# Side-chain chemistry at a minibinder's interface with tRNA-specific adenosine deaminase 2

The site on tRNA-specific adenosine deaminase 2 from Lophotrochozoa posed a mixed chemical problem. Nonpolar side chains on helices and loops lay beside charged residues and exposed backbone, so a binder had to cover greasy surface without leaving polar groups stranded. No laboratory measurements were made: all structures and effects were computed.

Target sequence: MVTMDTEHIAWMEKTFDLAEEALKSGEVPVGCLLVYNGKEIAVGRNEVNETKNATRHAEIVAIDKVLKFSEENELDAKAVFRQCVLYVTVEPCIMCAGALRQVEIPLVIYGCANDRFGGCGSILPVHSAKLLSLGPSLQCISNVMAERAIQLLKDFYKGENFNAPENKRKVKNC

Starting minibinder, 80 residues: QSLPERLEELAEELAENATNKKEAIEFLKKLKKIYDSPLVDELADLVLNYAEDDDDDDEQFVRVVKSVVLLIIVIPRLNR

Co-folded model of the target and the binder:
Amino acid sequence: MVTMDTEHIAWMEKTFDLAEEALKSGEVPVGCLLVYNGKEIAVGRNEVNETKNATRHAEIVAIDKVLKFSEENELDAKAVFRQCVLYVTVEPCIMCAGALRQVEIPLVIYGCANDRFGGCGSILPVHSAKLLSLGPSLQCISNVMAERAIQLLKDFYKGENFNAPENKRKVKNC
Amino acid sequence: QSLPERLEELAEELAENATNKKEAIEFLKKLKKIYDSPLVDELADLVLNYAEDDDDDDEQFVRVVKSVVLLIIVIPRLNR
Repeated sequence: MVTMDTEHIAWMEKTFDLAEEALKSGEVPVGCLLVYNGKEIAVGRNEVNETKNATRHAEIVAIDKVLKFSEENELDAKAVFRQCVLYVTVEPCIMCAGALRQVEIPLVIYGCANDRFGGCGSILPVHSAKLLSLGPSLQCISNVMAERAIQLLKDFYKGENFNAPENKRKVKNC
Repeated sequence: QSLPERLEELAEELAENATNKKEAIEFLKKLKKIYDSPLVDELADLVLNYAEDDDDDDEQFVRVVKSVVLLIIVIPRLNR
């Protein structure tokens, strides 16, 4: 491979803005976007804590927006999804990998592995498993800007630890 | 009682009661009977095959089952 598709890298860079928004909002820093015909048509970031809804991962948020986009434009949603590429900072979890197959998105490009919940090989191969009732398999391109994605996850988990040390530091200063 | 509401009740039951691999396996078998669905059967079988690995810890397996339940909950919302 002489070149990674520079378009893919450019779209991946934009997902990190959304992941940083999630981090600032107290969410796991996962951001994503869906590209249709060379255009960004939906973005998503984690909002599980904000909504108190465990299904509100970045990917589900973006899918819901495409469903709305398709409805508003009188388009067949599956026809739209079949021409989409998903860019996401972290490997889709088991739920999201299955959802992507269900709506028939053909390709996901992701940053780092999801060692706890990964549905694209890290925990279960939901993306490629023989799940005929779920939908066609999902092609994955992994490790695109993975180190940046890992650093954001580390910052999130450090922030949770800093809440305890930060509180401890405030007590010491008082 | 709608199917999503029933599934949410079962998911809460899993979160409160299934703390080990054996209990999570029993939950999957219960889920297959309630749904009577090729999709649920296929997902449950995938997870049960995963369970045959002796190196899996119970907490990870329970998380896998919870993630599959979330998928089953979300699928009807994707087909609106």

The binder met the target mainly through helices 3 and 4. All mutations were in the binder, and each mutant was built on and compared with the running best, initially the starting design.

## Helix 3 and the far end of helix 4

The first mutant combined Leu39 to Gln with Leu46 to Met. In helix 3, Leu39 had rested on target Ser133 and Leu134, and Leu46 on target Leu124, Ala129 and Leu131. The changes were predicted to leave affinity essentially unaltered and were not kept. Gln39 hydrogen-bonded to target Gln102 and the Ser133 backbone, while Met46 lay against target Leu124, Val126 and Leu131. The new bonds may have offset lost packing.

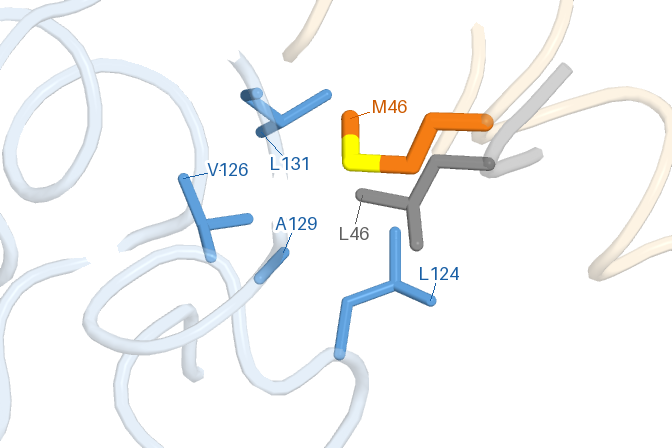
Leu46 to Met beside target Leu124, Val126, Ala129 and Leu131, with the old side chain gray, the new one orange and target residues blue. These views use one predicted model apiece and draw its polar contacts as dashes; the text follows the consensus of the predictions, so the two can differ.

Leu78 to Ala shortened a helix 4 residue that had nestled against target Ala99, Gln102 and Val103. Introducing it lowered predicted binding. Ala78 only grazed target Leu67 and Val103, and binder Arg80 lost its hold on that leucine. A methyl group was probably too small to cover this patch.

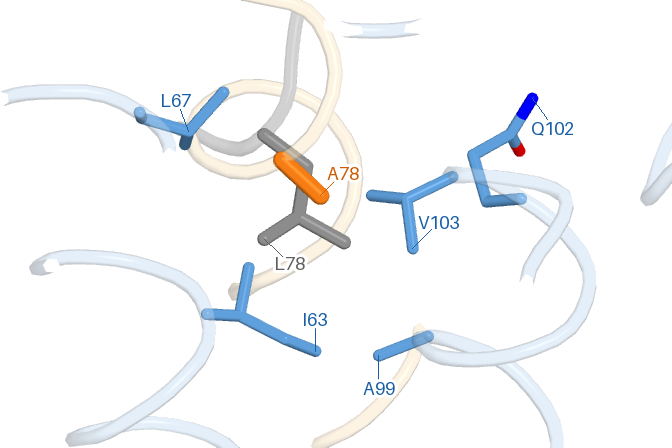
Leu78 to Ala, with target Leu67, Ala99, Gln102 and Val103.

## Helix 1 and the length of helix 4

Ala11 to Tyr, in helix 1, was paired with Lys66 to Leu, in helix 4. Neither original residue had touched the target consistently. This mutant was predicted to bind more avidly and became the running best. Tyr11 reached target Ala54, whereas Leu66 still had no steady partner. The ring may have added buried surface, and removing a lysine may have helped near the target's basic tail, but the two effects could not be separated.

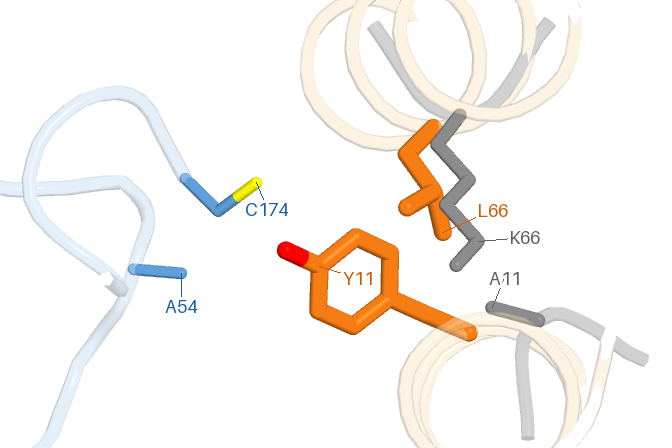
Ala11 to Tyr and Lys66 to Leu, with target Ala54 and Cys174.

The next mutant carried Tyr11 to Ile and Ile75 to Leu. Tyr11 had leaned on target Ala54, and Ile75, in helix 4, on target Gln102. With both in place, the modelled binder appeared to underperform the running best. Ile11 made no steady contact, although Leu75 kept Gln102 and added target Leu134, and binder Arg77 formed a salt bridge with target Asp64. Losing the ring's reach was a plausible cause, but neither mutation was tested alone.

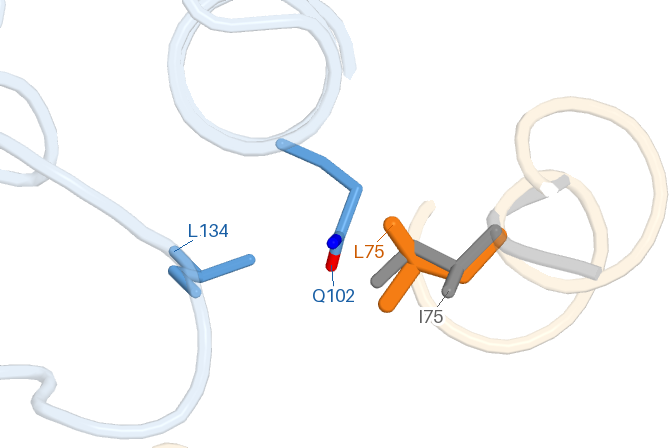
Ile75 to Leu, with target Gln102 and Leu134.

Glu59 to Tyr replaced a residue near the start of helix 4 that had no steady target contact. The change increased predicted affinity and was carried forward, together with Tyr11 and Leu66. Tyr59 packed against target Asn167, and binder Leu66, Gln60 and Glu42 gained contacts with target Val171, Ile123 and Leu132, respectively. The ring probably gave the helix in the target's tail a broad surface to settle against.

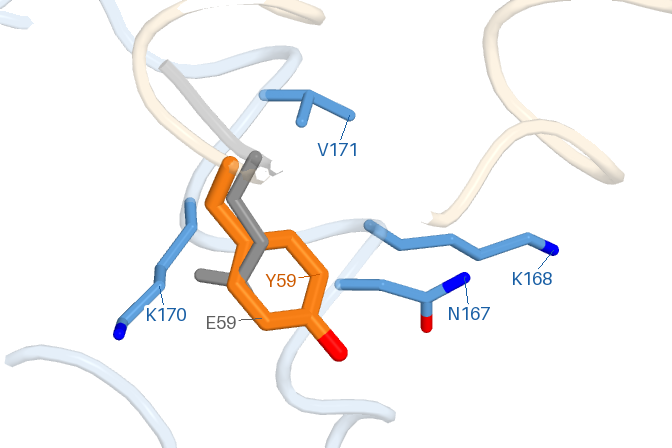
Glu59 to Tyr, with target Asn167, Lys168, Lys170 and Val171.

Arg63 to Ile altered the next turn of helix 4. The arginine had hydrogen-bonded to the backbone of target Arg116 and lain along target Phe117, Lys170 and Val171. Introducing isoleucine was expected to lower binding. Ile63 retained only Phe117, and binder Tyr59 parted from target Asn167. Despite the positive charges nearby, arginine's length and hydrogen-bond donors apparently suited this spot.

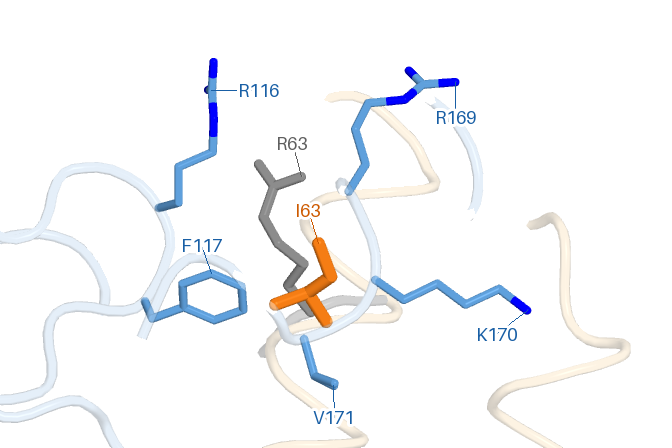
Arg63 to Ile, with target Arg116, Phe117, Lys170 and Val171.

Ser67 to Gln enlarged a residue in the middle of helix 4 that had sat against target Ile94. The mutant was predicted to bind less avidly than the running best. Gln67 touched target Cys93, Ile94 and Phe117, but binder Tyr50 and Leu66 lost target Ile123 and Val171, and binder Arg77 approached the like-charged target Arg56. A larger polar group in this mostly nonpolar space may have nudged the binder out of position.

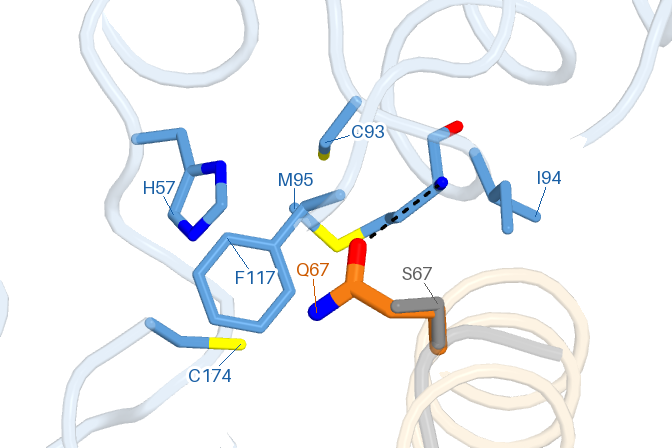
Ser67 to Gln, with target Cys93, Ile94, Met95 and Phe117.

Glu16 to Trp was combined with Arg63 to Leu. Glu16, in helix 1, had only brushed target Lys168, while Arg63 had bridged the target's Arg116 backbone, Phe117, Lys170 and Val171. The resulting model appeared to underperform the running best. Trp16 found no steady partner, Leu63 kept only Phe117, and binder Tyr59, Gln60 and Leu66 all lost packing. The resemblance to the Ile63 mutant pointed to the missing arginine, although Trp16 may have contributed.

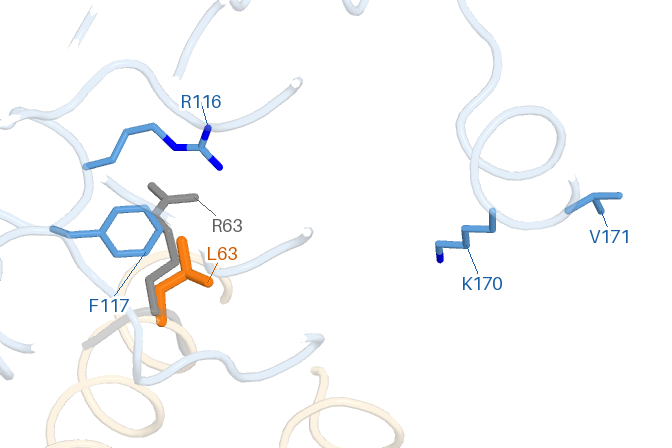
Arg63 to Leu, with target Arg116, Phe117, Lys170 and Val171.

## The middle of helix 4 and its flanks

Leu39 to Ala was tried with Ser67 to Gln. Leu39 had covered target Ser133 and Leu134, and Ser67 had abutted target Ile94. Together, the changes decreased predicted affinity. Ala39 retained only Ser133, while Gln67 again spread onto target Cys93 and Phe117. Because Gln67 had been unfavorable alone, any separate cost of Ala39 remained unknown.

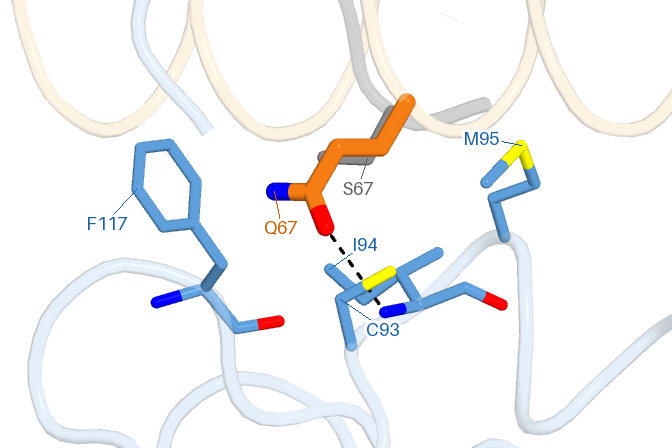
Ser67 to Gln, with target Cys93, Ile94, Met95 and Phe117.

Leu46 to Met returned alongside Leu71 to Val. In the running best, Leu46 had contacted target Leu124, Pro125 and Ala129, and Leu71, in helix 4, had lain over target Met95 and Gly98. Introducing the pair lowered computed binding. Met46 touched target Leu124 and Leu131, while Val71 traded Gly98 for target Ile94. Since Met46 had been tolerated in an earlier combination, the shorter, beta-branched valine was the likelier cause.

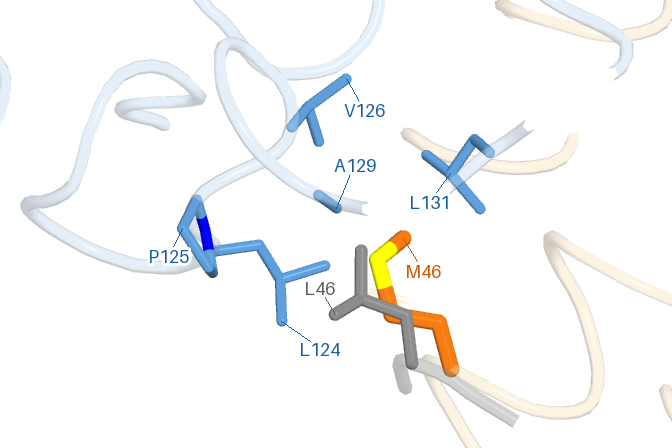
Leu46 to Met, with target Leu124, Pro125, Val126, Ala129 and Leu131.

Another mutant joined Asp36 to Gly with Ser67 to Gln. Asp36, in a loop, had made no steady target contact, and Ser67 had packed on target Ile94. This mutant was expected to bind less avidly than the running best. Gly36 also stayed clear of the target, and Gln67 again met target Cys93, Ile94 and Phe117. The glutamine was probably sufficient to explain the result.

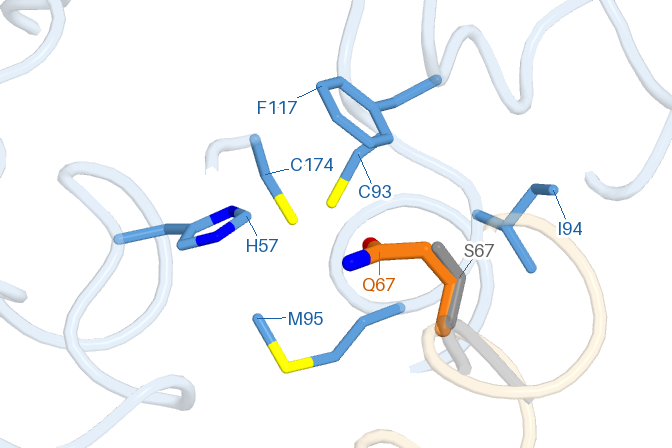
Ser67 to Gln, with target His57, Cys93, Ile94 and Phe117.

Leu71 to Val was then paired with Val74 to Gln, a turn further along helix 4. Leu71 had covered target Met95 and Gly98, and Val74 target Thr55 and Met95. With these in place, the binder was predicted to fall far below the running best. Val71 still packed on target Ile94, Met95 and Gly98, but Gln74 merely skimmed target Thr55, Met95 and Gln102. Binder Tyr11 lost target Ala54, and binder Glu42 lost its side-chain hydrogen bond to target Ser133. The drop exceeded that of the other Val71 mutant, suggesting that an amide fitted poorly against the methionine.

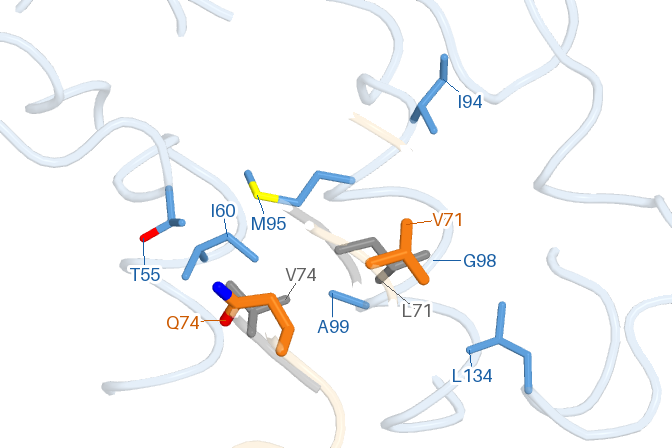
Leu71 to Val and Val74 to Gln, with target Thr55, Ile94, Met95 and Gly98.

Leu70 to Gln made a neighboring helix 4 position polar, where the leucine had spanned target Ala54 and Met95. The change decreased predicted affinity. Gln70 kept Met95 but exchanged Ala54 for target Thr55, and binder Glu42, Tyr59 and Gln60 lost packing elsewhere. Burying an amide without a hydrogen-bond partner probably cost more than it returned.

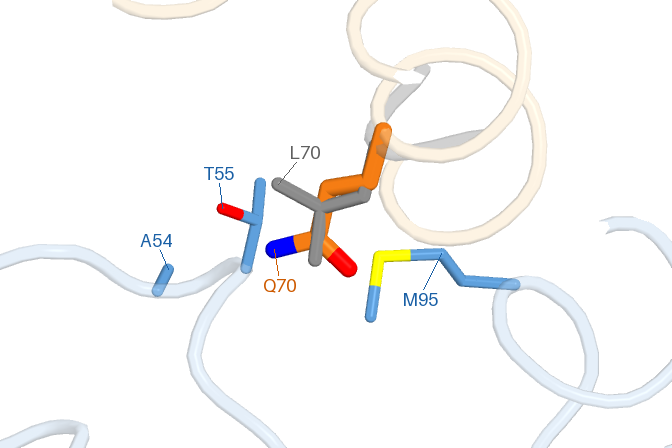
Leu70 to Gln, with target Ala54, Thr55 and Met95.

## The outer contacts of helices 3 and 1

Leu39 to Glu was combined with Leu46 to Phe. Leu39 had lain on target Ser133 and Leu134, and Leu46 on target Leu124, Pro125 and Ala129. Introducing both was predicted to lower binding. Glu39 kept only Ser133, and Phe46 met target Leu124, Ala129 and Leu131, while binder Leu43, Tyr50 and Val64 lost packing against the same loop. Either a charge beside Leu134 or the rigid ring could have unseated helix 3.

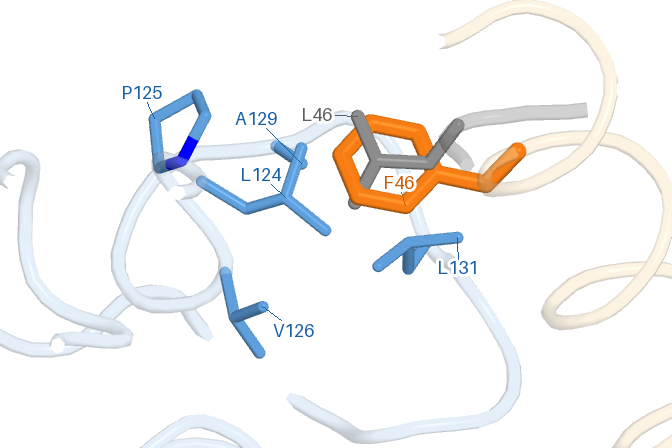
Leu46 to Phe, with target Leu124, Pro125, Ala129 and Leu131.

Pro38 to Arg changed a residue at the start of helix 3 that had scarcely reached target Ser133. The mutant was expected to bind about as well as the running best and was not retained. Arg38 remained just as peripheral, which probably explained the tolerance. Salt bridges appeared from binder Glu16 to target Lys172 and from binder Arg80 to target Glu71, without evident benefit.

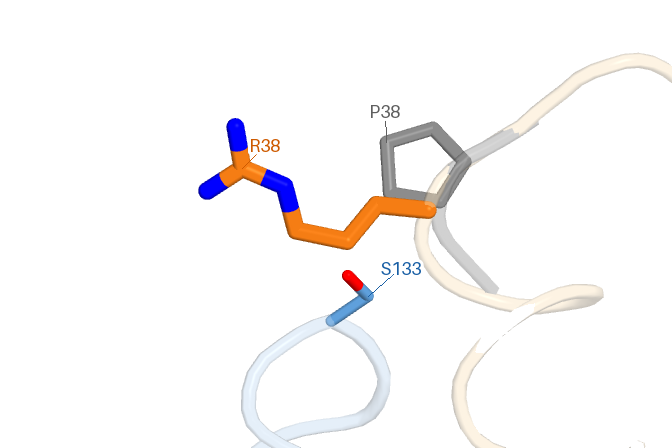
Pro38 to Arg, with target Ser133.

Ala15 to Val was paired with Glu16 to Ser in helix 1. Ala15 had lightly touched target Val171 and Lys172, and Glu16 target Lys168. The modelled binder appeared to underperform the running best. Val15 only brushed Val171, Ser16 made no steady contact, and binder Tyr59 lost target Asn167. Removing an acid near the target's lysines may have mattered, but such faint contacts did not clearly explain the result.

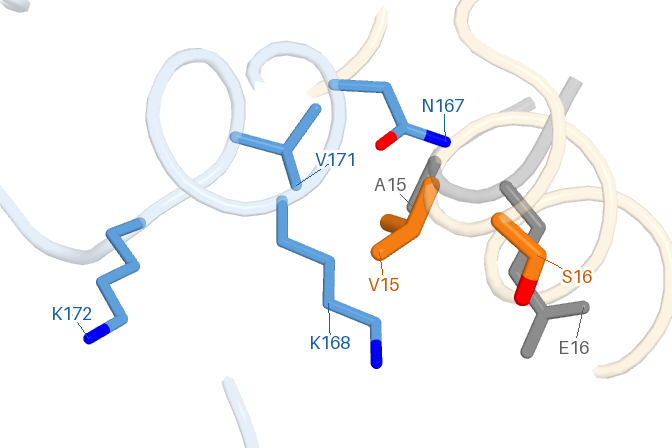
Ala15 to Val and Glu16 to Ser, with target Asn167, Lys168, Val171 and Lys172.

## What the target asked of a binder

The best design overall carried Ala11 to Tyr, Glu59 to Tyr and Lys66 to Leu. It was predicted to bind better than the starting design, with a confidently modelled interface.

Final minibinder: QSLPERLEELYEELAENATNKKEAIEFLKKLKKIYDSPLVDELADLVLNYAEDDDDDDYQFVRVVLSVVLLIIVIPRLNR

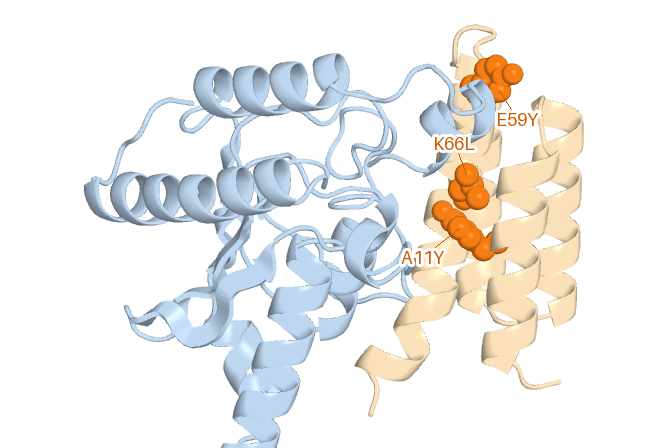
The final complex, with the target pale blue, the binder pale orange and side chains that differ from the start as orange spheres.

The predictions favored a nonpolar face on binder helix 4, with Leu70, Leu71 and Val74 around target Met95, and Leu78 against target Ala99, Gln102 and Val103. They also favored a small residue at binder position 67 and an arginine at 63, able to reach both the target's Arg116 backbone and its tail. At the rim, Tyr59 helped on its own, while Tyr11 and Leu66 were supported only as a pair.

On binder helix 3, Leu39, Leu43, Leu46 and Tyr50 covered the target loop from Ile123 to Leu134, and Glu42, never mutated, supplied hydrogen bonds. Gln39 with Met46 was tolerated, as was Arg38.

The predictions disfavored glutamine at binder positions 67 and 70, alanine at 78, and isoleucine at 63. Leu63, Val71, Gln74, and Glu39 with Phe46 were suspect only from combined mutations. Extra contacts alone, as with Gln67, did not ensure better predicted binding.